Scientist: What surface of the Bacillota rRNA biogenesis protein rrp5 does this 94-residue minibinder cover?

The target is: MKATLQVARDLRKLADSIEALAKEQQVDGAEVVTKNKKPSFKEVRGALAALSQSGKQKEVKELITGFGAKKLSDIPEDKYAEILEKAGEI

The starting binder is: SRAKRLLARIESDLKTIKARVKRMVRKVEAGTADTEDGKVDDKDVDLLIGMMELAIALFDRIAKKFNKSQLKAGAKNRKLMKETLALLEKLANQ

Modelled complex:
């Protein structure tokens, strides 16, 4: 096989992998990336409330307890971005 | 994560591509260009350059959305792409 043809095939495979990564970044990372600014209490409460309503109340409580708190209002604002990231994993 | 696995796969594929292009450049520079691997059609190399440039452009659009944990792997992959492009351009000037 001609060496240039092999490189062309490798570059098509590379492009496919990059396109797959583009798809994952729009699904997995879009909300996290757009949250460069510090999330508000209301945004975090809304996200956790949605999880509780979907039947994940125990997971939400364990998340809050893992930050050393009994309720969201006990957690300092500088942890809210981390809370949202972990909540997305539930 | 899937993104982390894809970044690692991209890195592995780039290392393979870079090694192949570097070997082609070495054969041309060493004067062993009488083989099919050493006789490189200008249109083929132009196609490879174009394909590499398109991959870089797409990767750069994705890189705007990288989080902190992805920055190191992303920078490594971009460096490999640029090095490979430079080797392709060197091949085109042979």
């Amino acid at each position: 096989m001609k060496a240039t043809l092999q490189v062309a095939r490798d570059l098509r495979k590379l492009a496919d992998s990059i396109e797959a990564l583009a798809k994952e970044q729009q699904v997995d990372g879009a909300e996290v990336v757009t949250k460069n600014k510090k999330p508000s209490f209301k945004e975090v409460r809304g996200a956790l409330a949605a999880l509780s309503q979907s039947g994940k109340q125990k997971e939400v409580k364990e998340l809050i307890t893992g930050f050393g708190a009994k309720k969201l209002s006990d957690i300092p604002e500088d942890k809210y971005a981390e809370i949202l990231e972990k909540a997305g994993e539930i | 994560s899937r993104a982390k696995r894809l970044l690692a796969r991209i890195e592995s594929d780039l290392k393979t591509i870079k090694a192949r292009v570097k070997r082609m450049v070495r054969k041309v520079e060493a004067g062993t260009a009488d083989t099919e691997d050493g006789k490189v059609d200008d249109k083929d190399v132009d196609l490879l350059i174009g394909m590499m440039e398109l991959a870089i452009a797409l990767f750069d659009r994705i890189a705007k959305k990288f989080n902190k944990s992805q920055l190191k792997a992303g920078a490594k992959n971009r460096k490999l792409m640029k090095e490979t492009l430079a080797l392709l351009e060197k091949l085109a000037n042979q």

Colleague: Its first two helices lie along the target's N-terminal helix, covering a hydrophobic stripe of V7, L11, L14, I18 and L21, with salt bridges along the edges. All structures and effects here are computed, not measured. Each mutant is compared with the template, the best binder so far.

Scientist: Is binding better after K43->I/D46->M, or not?

Colleague: Far better, the predictions say. Neither old side chain has a steady partner. Now binder I43 rests against target K61, I64 and K70, and binder M46 against target R45 and L72. Replacing charges with hydrophobic groups probably extends the buried surface, though the credit can't be divided between them. This becomes the template.

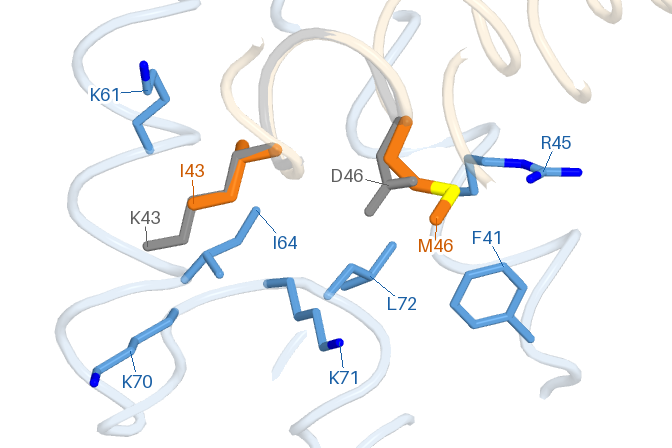
K43->I/D46->M near target R45, K61, I64, K70 and L72, with old side chains gray, new ones orange and target residues blue. Dashes in these pictures mark polar contacts in a single prediction; the text goes by what most predictions agree on, which may be fewer bonds.

Scientist: Give me a call on R61->V: keep, cut, or indifferent?

Colleague: Cut; predicted binding worsens. Binder R61 hydrogen-bonds to the backbone of D28 in a target loop. Valine only grazes target V27, and presumably lacks both the reach and the donor group that this loop suits.

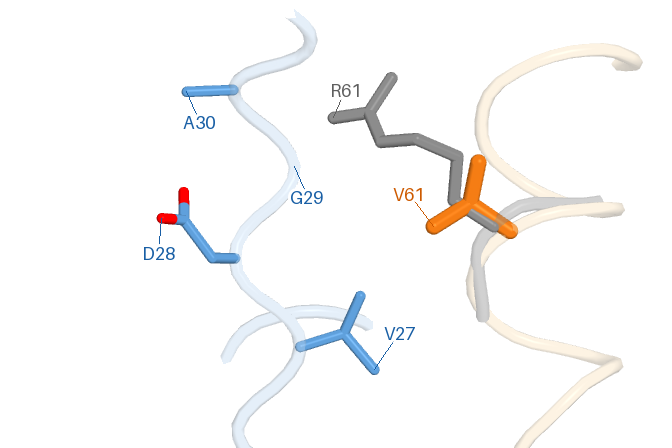
R61->V beside target V27, D28 and G29.

Scientist: Does binding get worse or better with V45->I/F59->I?

Colleague: Most likely neither. Before and after, binder position 45 just brushes target T4, and 59 just brushes target I18 and L21. These look like conservative swaps on the fringe, and the template stays.

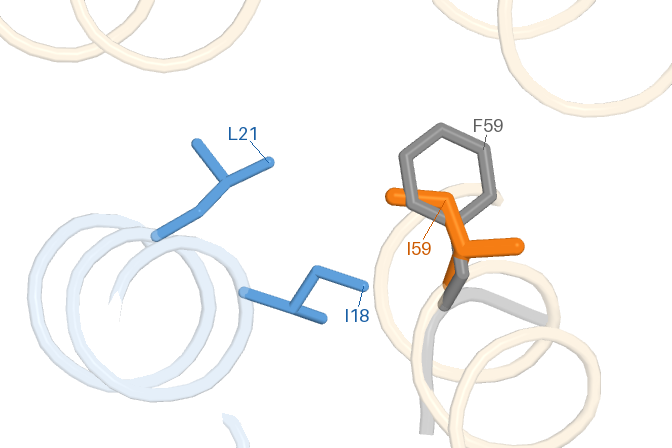
F59->I near target I18 and L21.

Scientist: How does E53->D/R61->D alter recognition of the target?

Colleague: It is predicted to be far worse. Binder D53 keeps the glutamate's salt bridge to target R45, but binder D61 loses the backbone bond to target D28. An acid near that acidic residue may be unwelcome, although the shorter side chain at 53 could also contribute.

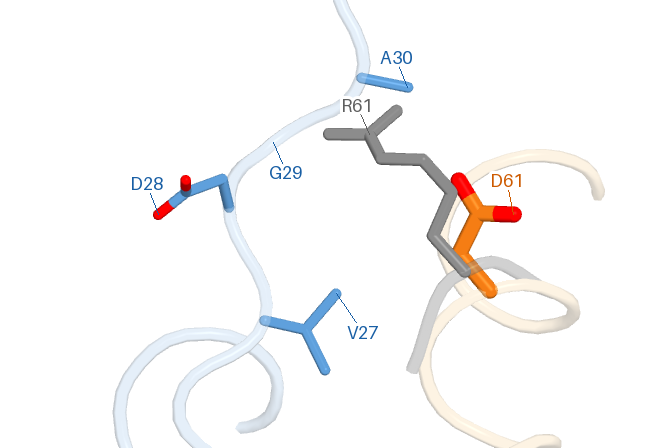
R61->D beside target V27, D28 and G29.

Scientist: True or false: relative to the template, L58->S would favor binding.

Colleague: False; modelled binding is about the same. Binder L58 lies against target I18 and E19, whereas serine hardly reaches I18. Binder R61 and K65 also lose their bonds to the target loop, while binder F66 gains target L21. The contacts don't explain why those losses cost so little.

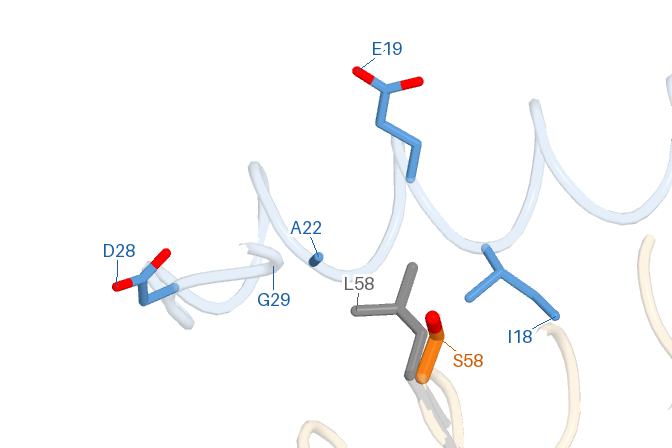
L58->S near target I18 and E19.

Scientist: Is binding better after M51->L?

Colleague: Not better; the prediction is essentially unchanged. Leucine meets the same target residues as methionine, L11, A49 and Q53, so one hydrophobic side chain seems to stand in for the other.

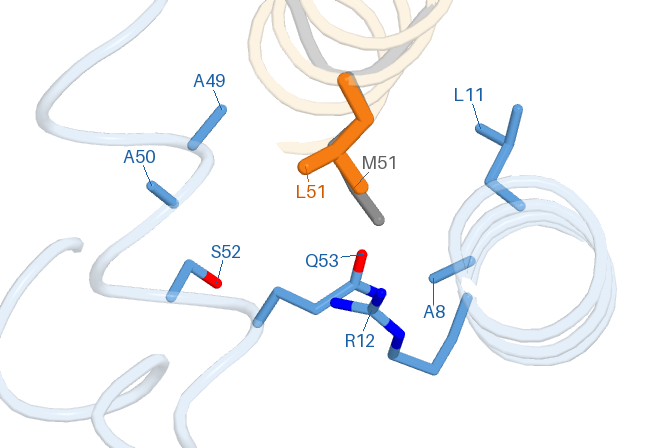
M51->L among target L11, A49 and Q53.

Scientist: And M51->R: keep, cut, or indifferent?

Colleague: Keep; predicted binding improves. Arginine retains those contacts, leans on target A8 and hydrogen-bonds to its backbone, though binder D44 loses a bond to target T4. Its long stem probably does methionine's job while the tip adds a polar anchor. The template now carries K43->I/D46->M/M51->R.

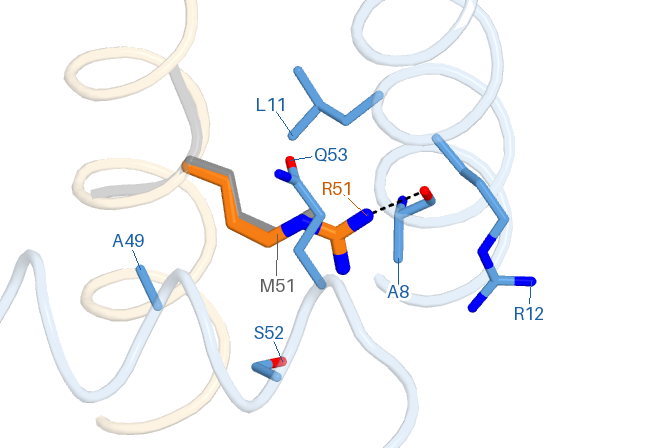
M51->R among target A8, L11, A49 and Q53.

Scientist: Can you tell me whether L54->N/Q94->N makes binding worse or better?

Colleague: Neither, most likely. Binder L54 covers target A49 and A50, whereas asparagine sits against target G46 and hydrogen-bonds to its backbone. Binder position 94 has no lasting contact in either form.

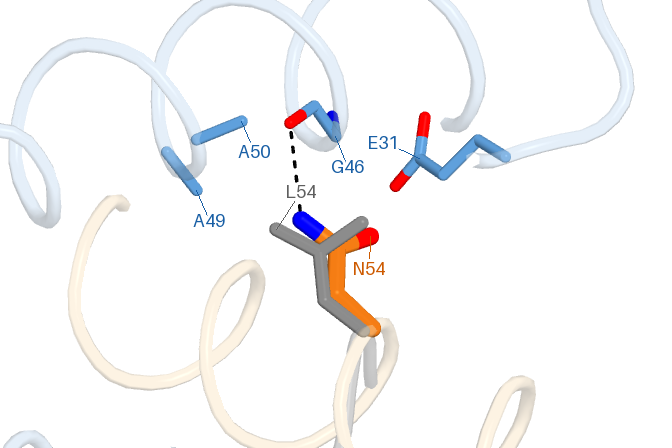
L54->N near target G46, A49 and A50.

Scientist: How does L54->N alone alter recognition?

Colleague: Computed recognition is again about level. The same exchange occurs, suggesting that the new hydrogen bond roughly repays the lost hydrophobic contact. The template keeps its leucine.

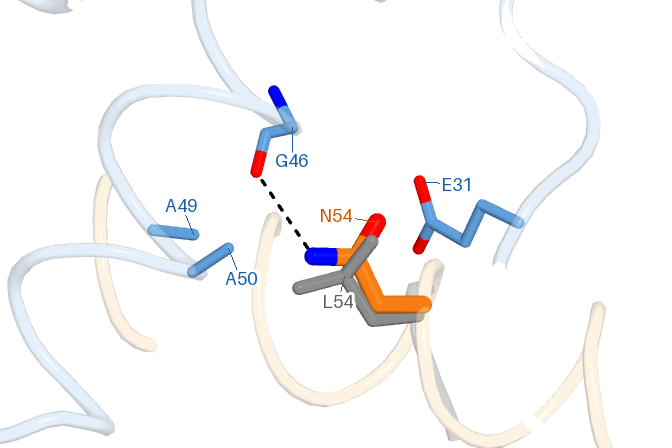
L54->N alone, beside target G46, A49 and A50.

Scientist: True or false: A3->R would favor binding.

Colleague: False; binding is predicted to be largely unaffected. Arginine lies along target L21, E24 and Q25, which alanine scarcely reaches, but forms no salt bridge with E24. Extra contact at this edge apparently adds little.

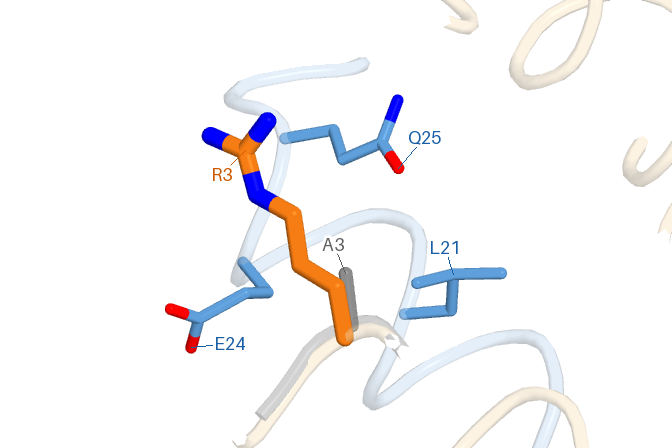
A3->R near target L21, E24 and Q25.

Scientist: Is binding better after R51->M/R61->K, or not?

Colleague: Not; it's predicted to be worse. Binder M51 gives up the bond to target A8. Binder K61 keeps the bond to target D28, loses one to G29, and gains V27 contact and a salt bridge with E31. Undoing the earlier gain at 51 could account for the drop, so lysine can't be judged separately.

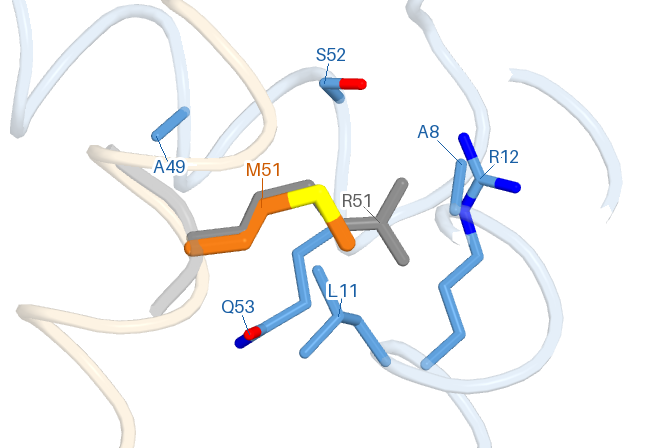
R51->M among target A8, L11, R12, A49 and Q53.

Scientist: What's your call on F59->I alone?

Colleague: Indifferent; modelled binding is flat. Isoleucine settles more firmly against target I18 than phenylalanine does, while binder D13 loses touch with target L14. An aromatic ring seems unnecessary here.

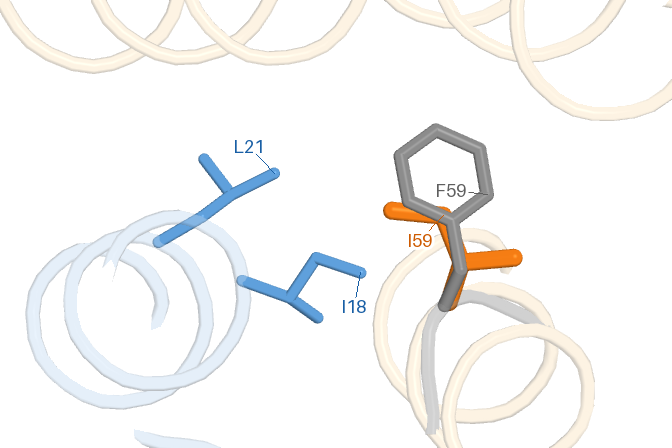
F59->I alone, beside target I18 and L21.

Scientist: Does binding get worse or better with D44->E?

Colleague: Most likely neither. Both acids form a salt bridge with target K61. The longer glutamate adds another with target K2 and trades a hydrogen bond to target Q57 for one to T4, but binder I43 slips off target K61. These changes may simply cancel.

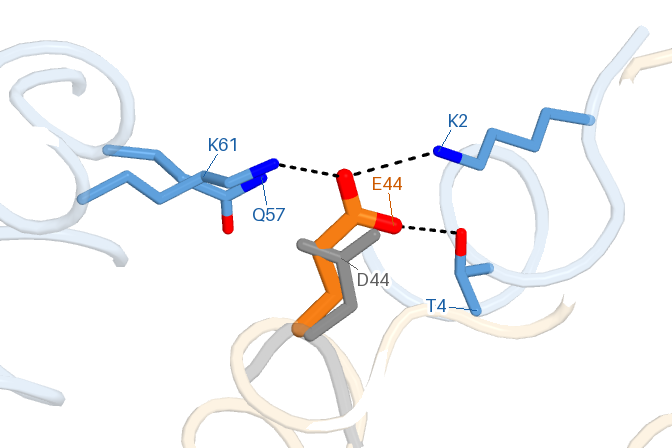
D44->E among target K2, T4, Q57 and K61.

Scientist: How does E53->N alter the way the binder recognises the target?

Colleague: Predicted recognition becomes far worse. Binder E53 forms salt bridges with target K42 and R45. Neutral asparagine makes neither and only skims target K37. The pose shifts, and binder I10 and D13 lose contacts with the target's first helix. I infer that the negative charge helps hold the whole binder in register.

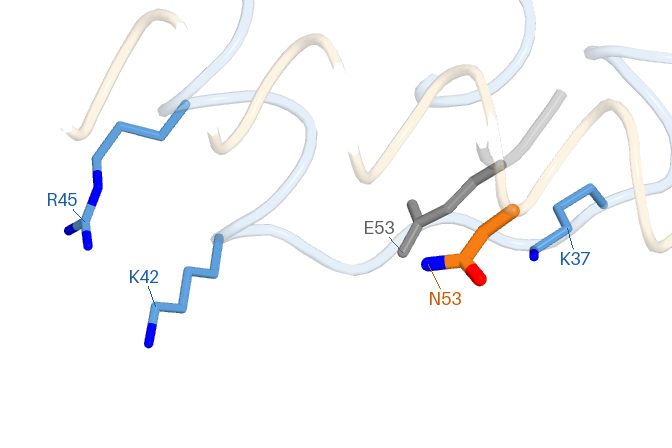
E53->N near target K37, K42 and R45.

Scientist: True or false: L48->V/I62->Y would favor binding.

Colleague: False; it would strongly disfavor predicted binding. Shortening binder L48 loses target T4 and L11, and tyrosine at 62 loses target L21 and Q25. Binder R9 also comes close to the like-charged target K13. Valine may be too small or tyrosine too bulky for the stripe; the pair doesn't reveal which matters more.

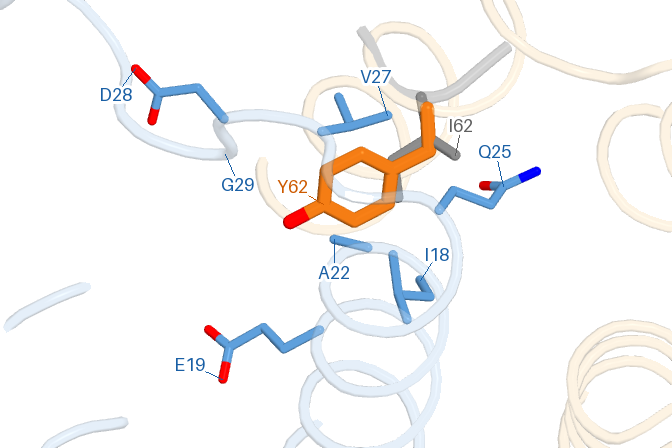
I62->Y near target I18, A22, Q25 and V27.

Scientist: Is binding better after K65->A?

Colleague: Not better; about the same in the model. Binder K65 hydrogen-bonds to the backbone of target Q26 and rests on V27, while alanine makes only glancing contact with target Q25 and V27. That bond appears dispensable.

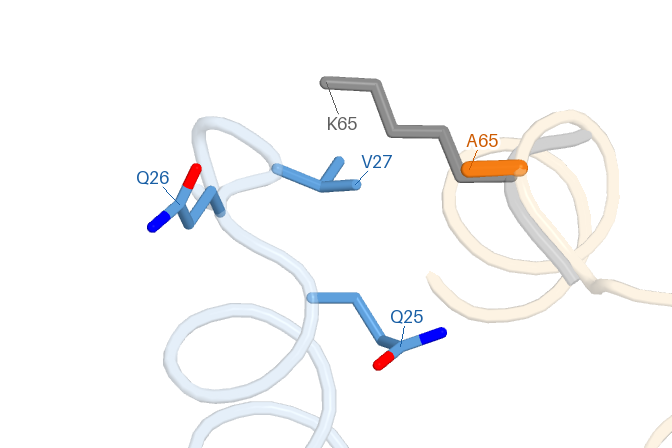
K65->A beside target Q25, Q26 and V27.

Scientist: Keep, cut, or indifferent on I49->E?

Colleague: Indifferent; predicted binding hardly moves. Glutamate keeps isoleucine's contact with target R45 and adds a salt bridge. Binder E53 already pairs with that arginine in the template, so another acid may offer little.

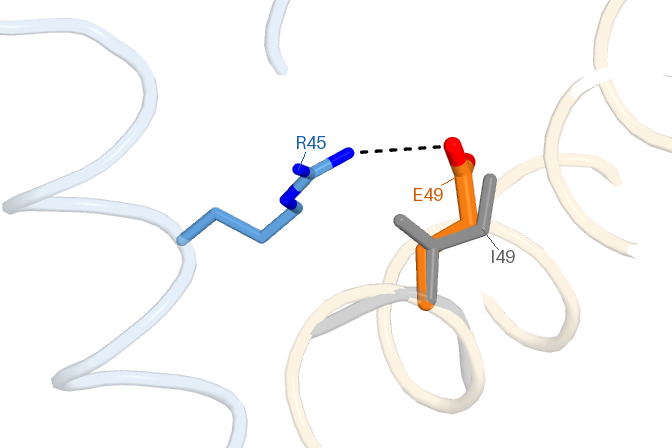
I49->E beside target R45.

Scientist: Which design comes out best overall?

Colleague: The one carrying K43->I/D46->M/M51->R, predicted to bind far better than the start, with a confidently modelled interface.

Its sequence is: SRAKRLLARIESDLKTIKARVKRMVRKVEAGTADTEDGKVDDIDVMLLIGRMELAIALFDRIAKKFNKSQLKAGAKNRKLMKETLALLEKLANQ

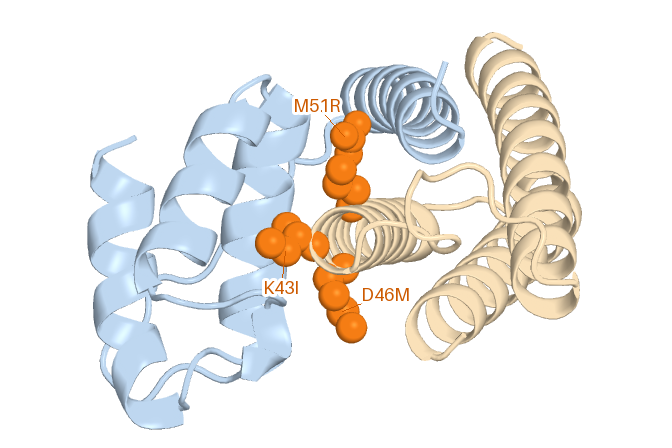
The final complex, with the target pale blue, the binder pale orange and side chains that differ from the start as orange spheres.

Scientist: So what does this target want from a binder?

Colleague: The predictions favor hydrophobic cover for its N-terminal helix, supplied by binder L48 and I62 along with the unvaried I10, L14 and I17. They also favor hydrophobic side chains at binder 43 and 46, taken together, facing the patch around target I64 and L72. The preferred polar anchors are arginine at 51 for the backbone of target A8, glutamate at 53 for target K42 and R45, and a long hydrogen-bond donor such as arginine at 61 for the target's D28 loop.

Binder positions 3, 44, 45, 49, 54, 58, 59 and 65 tolerate the mutations tried, without a predicted gain. The models argue against removing the charge at 53, putting a short side chain at 61, or combining a smaller residue at 48 with a bulky aromatic at 62.